# Fitting a nanobody to the loops of a DM13 domain

This site on a DM13 domain-containing protein from Alphaproteobacteria posed a problem of mixed chemistry. Its loops placed aromatic rings, which favor burial, beside charged groups, which need water or a polar partner. A nanobody had to accommodate both. The structures and binding effects described here were computed, and none was measured.

Target sequence: MIIGQGAFTPGNGHDLRGGFTLTRQRGGVLMRTSADFFFDGSPEPGWALTLGLPVDAGDQAVQAAATATDFQRLPMNVAVSGEQTGLIPEAIDLDAYNTLFLWCYRFPFILGVGPIERV

Starting nanobody: QVQLQESGGGLVQAGGSLRLSCTTSGRGFTITAMSWFRQAPGEEREFVGAIDWKDGSTDYADSVKGRFTISRDNAKNTFYLQMNSLKTEDTAVYYCAAFVSDTGNPLILSQYWGQGTQVTVSS

Predicted structure:
Amino acid sequence: MIIGQGAFTPGNGHDLRGGFTLTRQRGGVLMRTSADFFFDGSPEPGWALTLGLPVDAGDQAVQAAATATDFQRLPMNVAVSGEQTGLIPEAIDLDAYNTLFLWCYRFPFILGVGPIERV
Amino acid sequence: QVQLQESGGGLVQAGGSLRLSCTTSGRGFTITAMSWFRQAPGEEREFVGAIDWKDGSTDYADSVKGRFTISRDNAKNTFYLQMNSLKTEDTAVYYCAAFVSDTGNPLILSQYWGQGTQVTVSS
Repeated sequence: MIIGQGAFTPGNGHDLRGGFTLTRQRGGVLMRTSADFFFDGSPEPGWALTLGLPVDAGDQAVQAAATATDFQRLPMNVAVSGEQTGLIPEAIDLDAYNTLFLWCYRFPFILGVGPIERV
Repeated sequence: QVQLQESGGGLVQAGGSLRLSCTTSGRGFTITAMSWFRQAPGEEREFVGAIDWKDGSTDYADSVKGRFTISRDNAKNTFYLQMNSLKTEDTAVYYCAAFVSDTGNPLILSQYWGQGTQVTVSS
């Protein structure tokens, strides 16, 4: 069953569009990007979970908040377009987080943010 | 604050070479990385490659590996995209981007984009 969803806000001038759904299933929670998902790329991009990014305060505030927390890296690849899926394992307590985001691990930098709207 | 200017674009025949330059200007920042993106007419912008400013290591998109090389000038704040074995599908506006930290507070990170330079590869 779908337990959450959101839409992405791009960071730092990147093209990032689309949204995601979170579906509880055996083994964890399935993250699925929308069919219109697009990301213009970055070295070593990665999905991550955190709590309370201040998206309305601008990229610098978001990046400061992200680096000040122990955000949870997700073990899934980042495709540049289209529907993709990845499993958030049961060991990751999704209920501890309220925000999905895309991070550049090579040069620590916000690429986009998707606050999770629980359903 | 940070300004980027691309140069070196133009018309080149397929199989040829072209070198783009990206020069940064402004005060109060330290460059941590620089990258190139490109956008063909009617297409989405795509990542081309990046260079870590400190250690010089590079990453490239699969579509350009082996043909494109990113380097930096020994003089500060300039880097290059050397494009060899050009194909018509390399026709695009090329944008440089700089990843910077504020010198007063290095936790403040920003990415700045240039205005772009046109590269046209004719068959």

Residues are numbered sequentially along each chain, without an antibody scheme. In the starting model, the binder's framework lay against the target loops around H14 and D40. Its complementarity-determining regions (CDRs) met target R106, F107 and F109 and the helix bearing Q60 and Q63.

## The CDRs around the aromatic patch

The first candidate combined binder edits A33W, A50L and Q111T. Both alanines had rested against target F107, while Q111 had touched target N12 and F109 and hydrogen-bonded to H14. The modelled interface deteriorated sharply, leaving no reliable binding arrangement. Crowding around F107 or loss of the hydrogen bond could have been responsible.

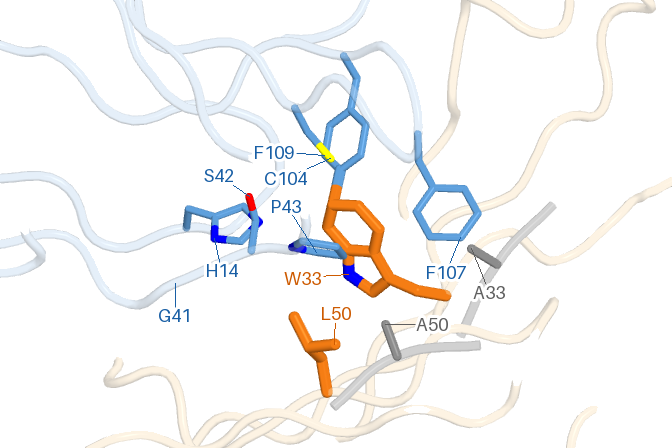
Binder edits A33W and A50L are shown near target P43, F107 and F109, with old side chains gray, new ones orange and target residues blue. Throughout, dashed lines are the polar contacts of just the one model drawn; the text goes by what most predictions agree on, which may be fewer bonds.

Next came D59G with S110G. Binder D59 had lain against target P43 and formed a salt bridge with R106, and binder S110 had hydrogen-bonded to target Q60. The pair was expected to reduce affinity greatly. Glycine can supply neither side-chain interaction and also loosens the backbone, so either edit may have contributed.

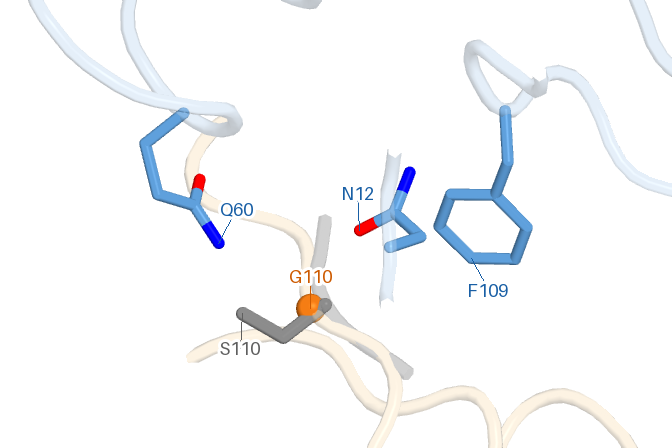
Binder edit S110G is shown with target N12, Q60 and F109.

M34N changed a CDR1 residue that had made no persistent contact with the target. It was predicted to destabilize the complex severely. The contacts did not explain this, although this position usually points into the nanobody core, where a polar side chain might disturb the loop's support.

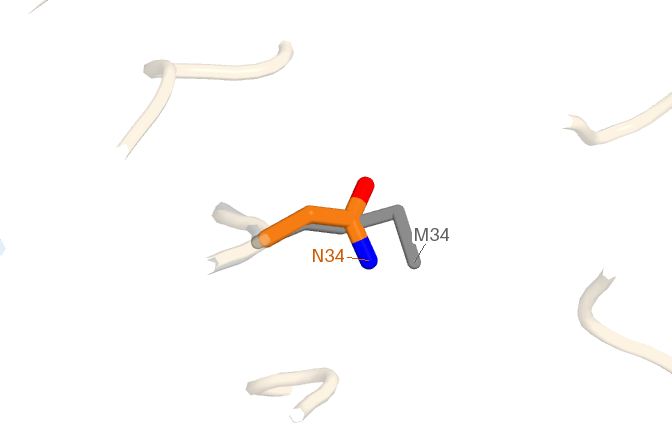
Binder edit M34N is shown, with no target residue close enough to draw.

Within CDR3, F99S, L109G and Q111I were tried together. Binder F99 had touched target F107 and F109, binder L109 had met target Q63, and Q111 had hydrogen-bonded to target H14. Expected affinity fell steeply. Removing two large hydrophobic side chains and a hydrogen-bonding group probably cost too much, but the individual effects could not be separated.

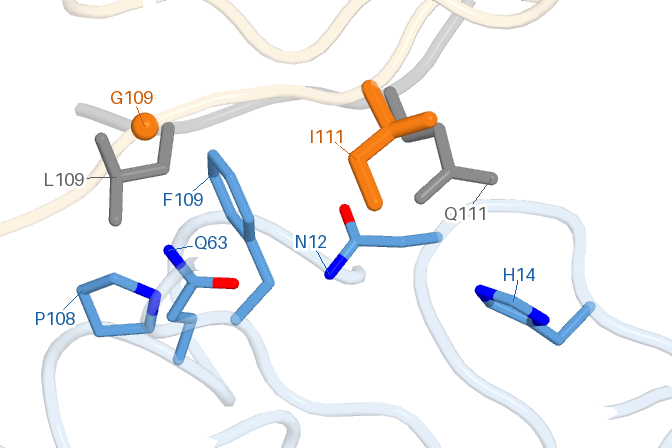
Binder edits Q111I and L109G appear with target N12, H14, Q63 and F109.

Another candidate carried A33I, L109M and S110K, at binder positions that had contacted target F107, Q63 and Q60, respectively. The modelled interface became far poorer, and the nanobody could not be placed with confidence. A branched side chain may have been too bulky beside F107, as tryptophan may have been earlier, but neither was tested alone.

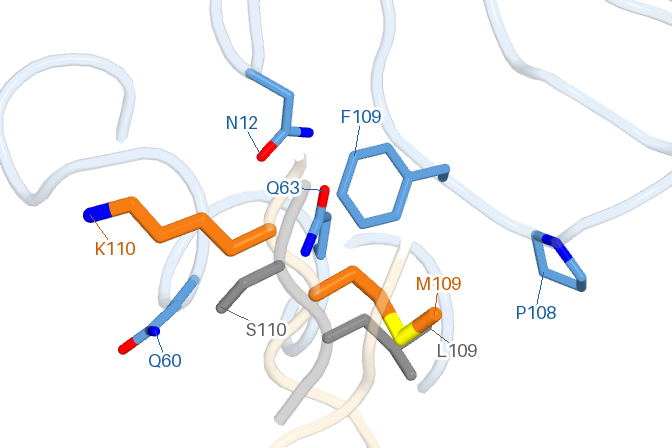
Binder edits L109M and S110K appear with target Q60, Q63 and P108.

L109M was then combined with D52Q and S57Q. Binder L109 had touched target Q63, D52 had leaned on target F107, and S57 had hydrogen-bonded to target R106. A large loss of affinity was predicted. The longer glutamines may have fitted poorly, though the methionine shared with the previous candidate was also suspect.

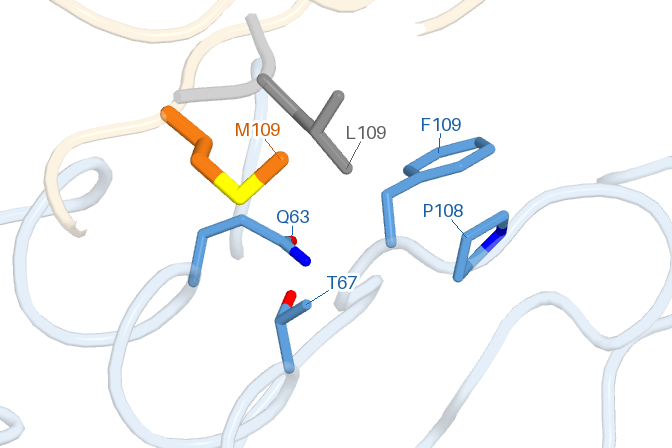
Binder edit L109M is drawn with target Q63, T67, P108 and F109.

## CDR2 beside target R106 and F107

The starting nanobody, still the best design so far, next received D52L and D59N. The first aspartate had contacted target F107, and the second target P43 and R106. These edits were predicted to destabilize the complex greatly. Leucine might suit an aromatic neighbor, but asparagine lacks the charge for a salt bridge, a plausible source of the loss.

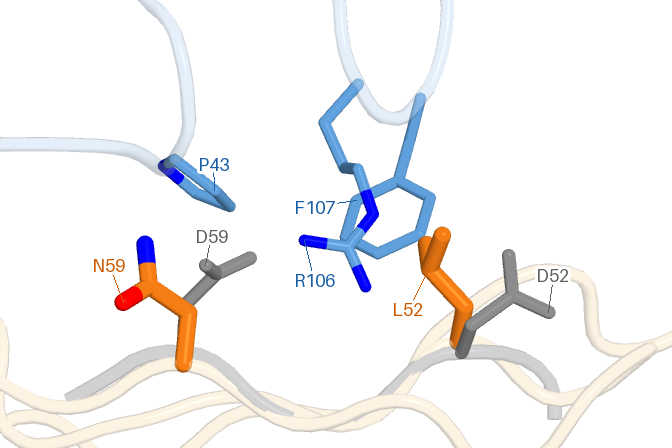
Binder edits D59N and D52L are shown with target P43, R106 and F107.

D59R, made alone, reversed the charge of the binder residue paired with target R106. The modelled interface deteriorated badly. This isolated position 59 as sensitive, most likely because an attraction had been exchanged for repulsion between two arginines.

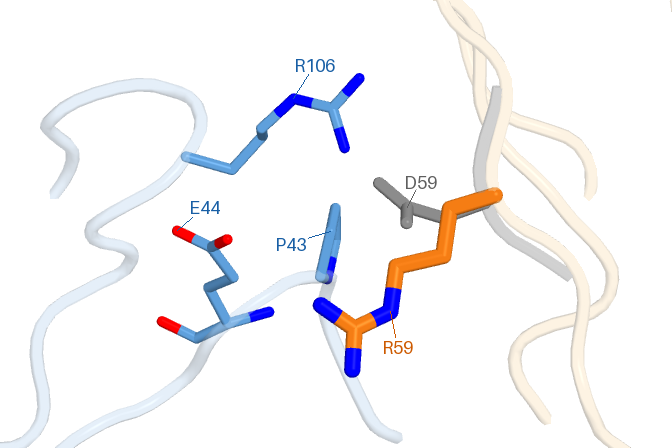
Binder edit D59R is shown with target P43, E44 and R106.

The neighboring edit T58L replaced a threonine that had only grazed target R106. It was expected to reduce affinity by a wide margin. So slight a contact offered little explanation, though threonine may have helped hold the strand carrying binder S57 and D59 in shape.

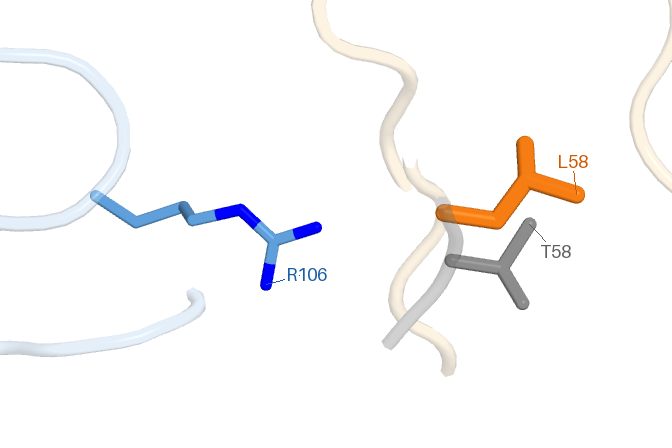
Binder edit T58L appears beside target R106.

D52N, T58P and D59E together altered the binder segment facing target F107, R106 and P43. The predicted complex was far less stable, with no dependable geometry to inspect. Glutamate kept the charge but lengthened its reach, and proline restricts the backbone, so either could have misaligned the salt bridge. A cost from D52N was also possible.

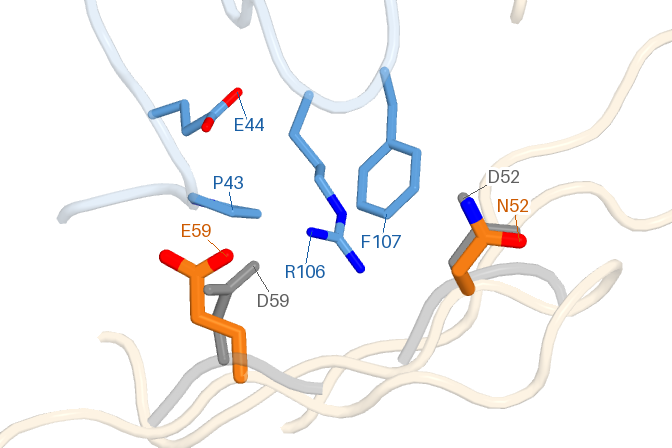
Binder edits D59E and D52N are drawn with target P43, R106 and F107.

D52N was also paired with I51L. Binder D52 had rested on target F107, which I51 had merely brushed. Modelled affinity dropped heavily. Both edits were conservative, suggesting that this part of CDR2 depended on exact shape or charge, without showing which.

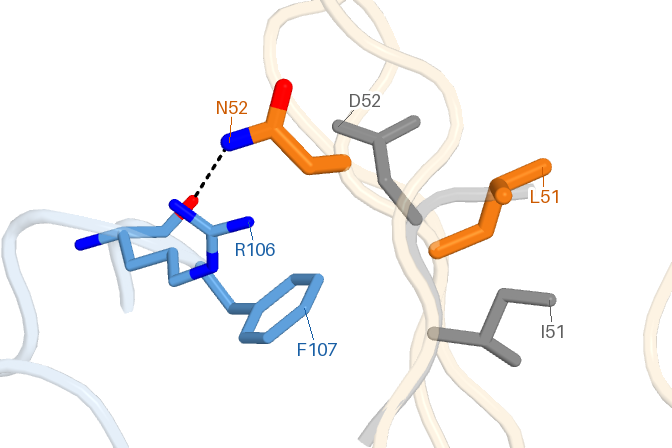
Binder edits D52N and I51L appear with target R106 and F107.

## CDR3 between target F109 and the helix

The next candidate joined W53V in CDR2 to F99T in CDR3. Binder W53 had made no lasting target contact, whereas F99 had lain against target F107 and F109. The pair was expected to enhance affinity, and it became the best design so far. T99 touched only target F109, and V53 remained out of steady contact. A smaller residue at 99 may have let the surrounding surfaces settle together. Serine had appeared there in an unfavorable candidate, but alongside two other edits.

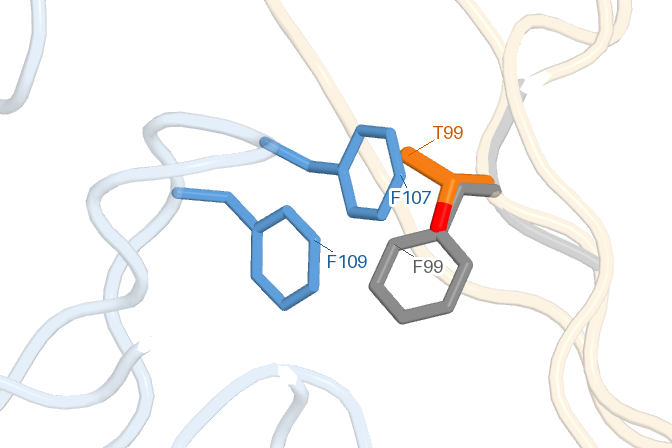
Binder edit F99T is shown with target F107 and F109.

On this new background came D59E, L107N and Q111G. Binder D59 now only skimmed target P43 and R106, and L107 lightly touched target T67, while Q111 still hydrogen-bonded to target H14 and lay against F109. The edits were predicted to destabilize the complex strongly and were discarded. Losing the glutamine's contacts was a reasonable explanation, although the other edits could have shared the blame.

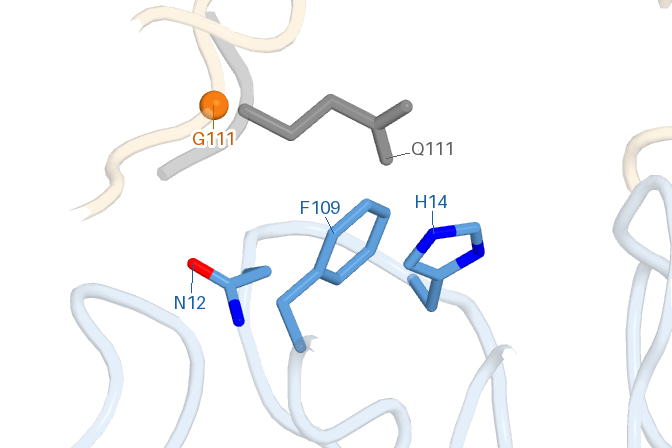
Binder edit Q111G is drawn with target N12, H14 and F109.

T99F restored phenylalanine in place of the threonine touching target F109, while retaining V53. The modelled interface deteriorated greatly, so T99 stayed. This reversal isolated position 99: with V53 present, the predictions clearly preferred threonine, perhaps because another ring crowded the target's phenylalanines.

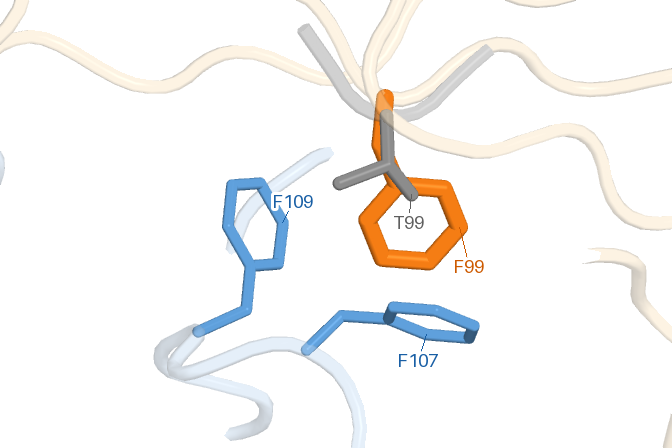
Binder edit T99F appears with target F107 and F109.

M34N, S101A and L107G followed. Binder M34 and S101 had lacked steady target contacts, and L107 had just reached target T67. The combination was predicted to stabilize the complex, and all three edits were carried forward. N34 and A101 made no regular contact, and G107 still only brushed T67, so the contacts did not explain the gain. A change in loop shape was possible. Since M34N alone had been very unfavorable in the starting design, its effect apparently depended on, or was outweighed by, other edits.

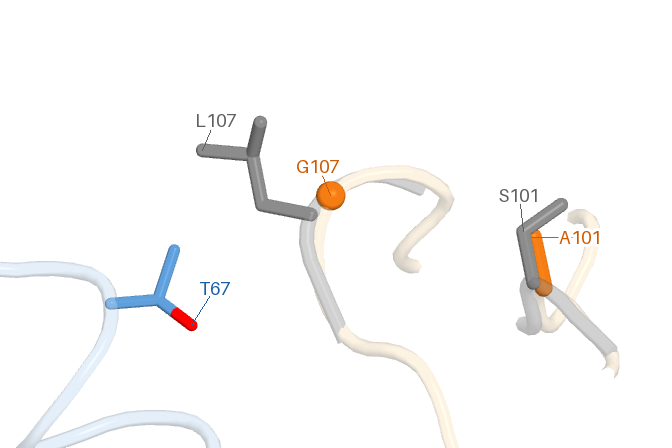
Binder edits L107G and S101A are shown with target T67.

S110L replaced a binder serine that, in the best design so far, made only a glancing contact with target N12. The modelled interface improved, and the edit was kept. L110 lay against D59 and Q60 of the target helix, suggesting that leucine covered nonpolar parts of these polar residues that serine had left exposed. Glycine and lysine had been tried here only in combinations, which prevented a direct comparison.

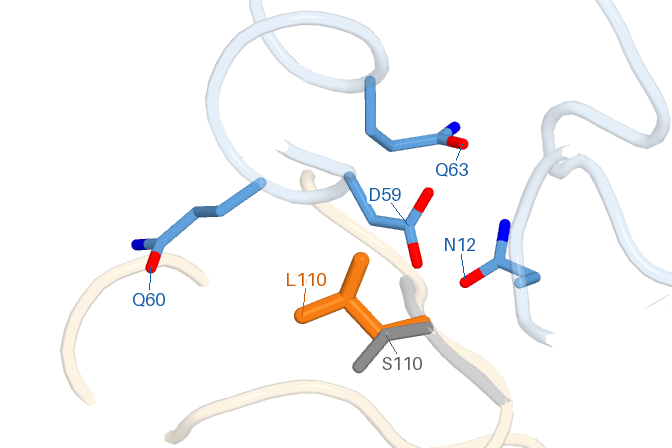
Binder edit S110L is drawn with target N12, D59, Q60 and Q63.

## The interface as a whole

The best design overall carried M34N, W53V, F99T, S101A, L107G and S110L. Its interface was predicted with confidence, and its expected affinity was far above that of the start.

Final sequence: QVQLQESGGGLVQAGGSLRLSCTTSGRGFTITANSWFRQAPGEEREFVGAIDVKDGSTDYADSVKGRFTISRDNAKNTFYLQMNSLKTEDTAVYYCAATVADTGNPGILLQYWGQGTQVTVSS

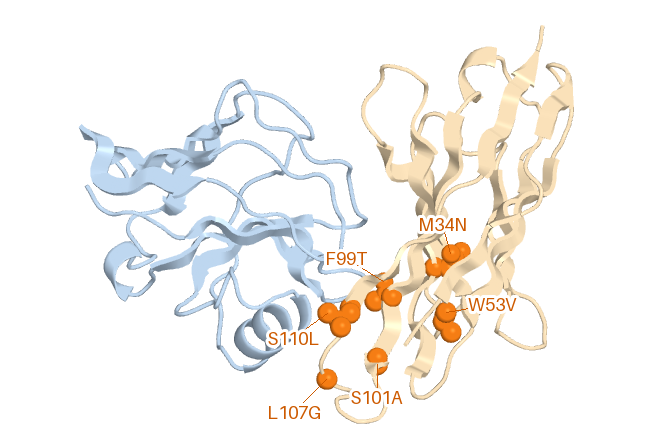
The final complex shows the target in pale blue and the binder in pale orange, with side chains that differ from the start as orange spheres.

The favored model kept a set of framework contacts that no edit tested. Binder F37, F47 and W113 covered the target loops around H14 and G41. Binder E44 formed a salt bridge with target R17, and binder R45 did so with target D15 and D40.

Around target F107, the predictions favored keeping the binder's small A33 and A50 together with D52. Opposite target R106, they favored a hydrogen-bonding serine at 57 and an aspartate at 59, with threonine between them. In CDR3 they favored compact T99 against target F109, hydrophobic L110 against the helix, L109 beside target P108, and Q111 as a hydrogen-bond partner for target H14.

Single edits argued most directly against arginine at binder position 59, leucine at 58 and, with V53 present, phenylalanine at 99. Combined edits gave less specific warnings against adding bulk around target F107 or giving up binder Q111.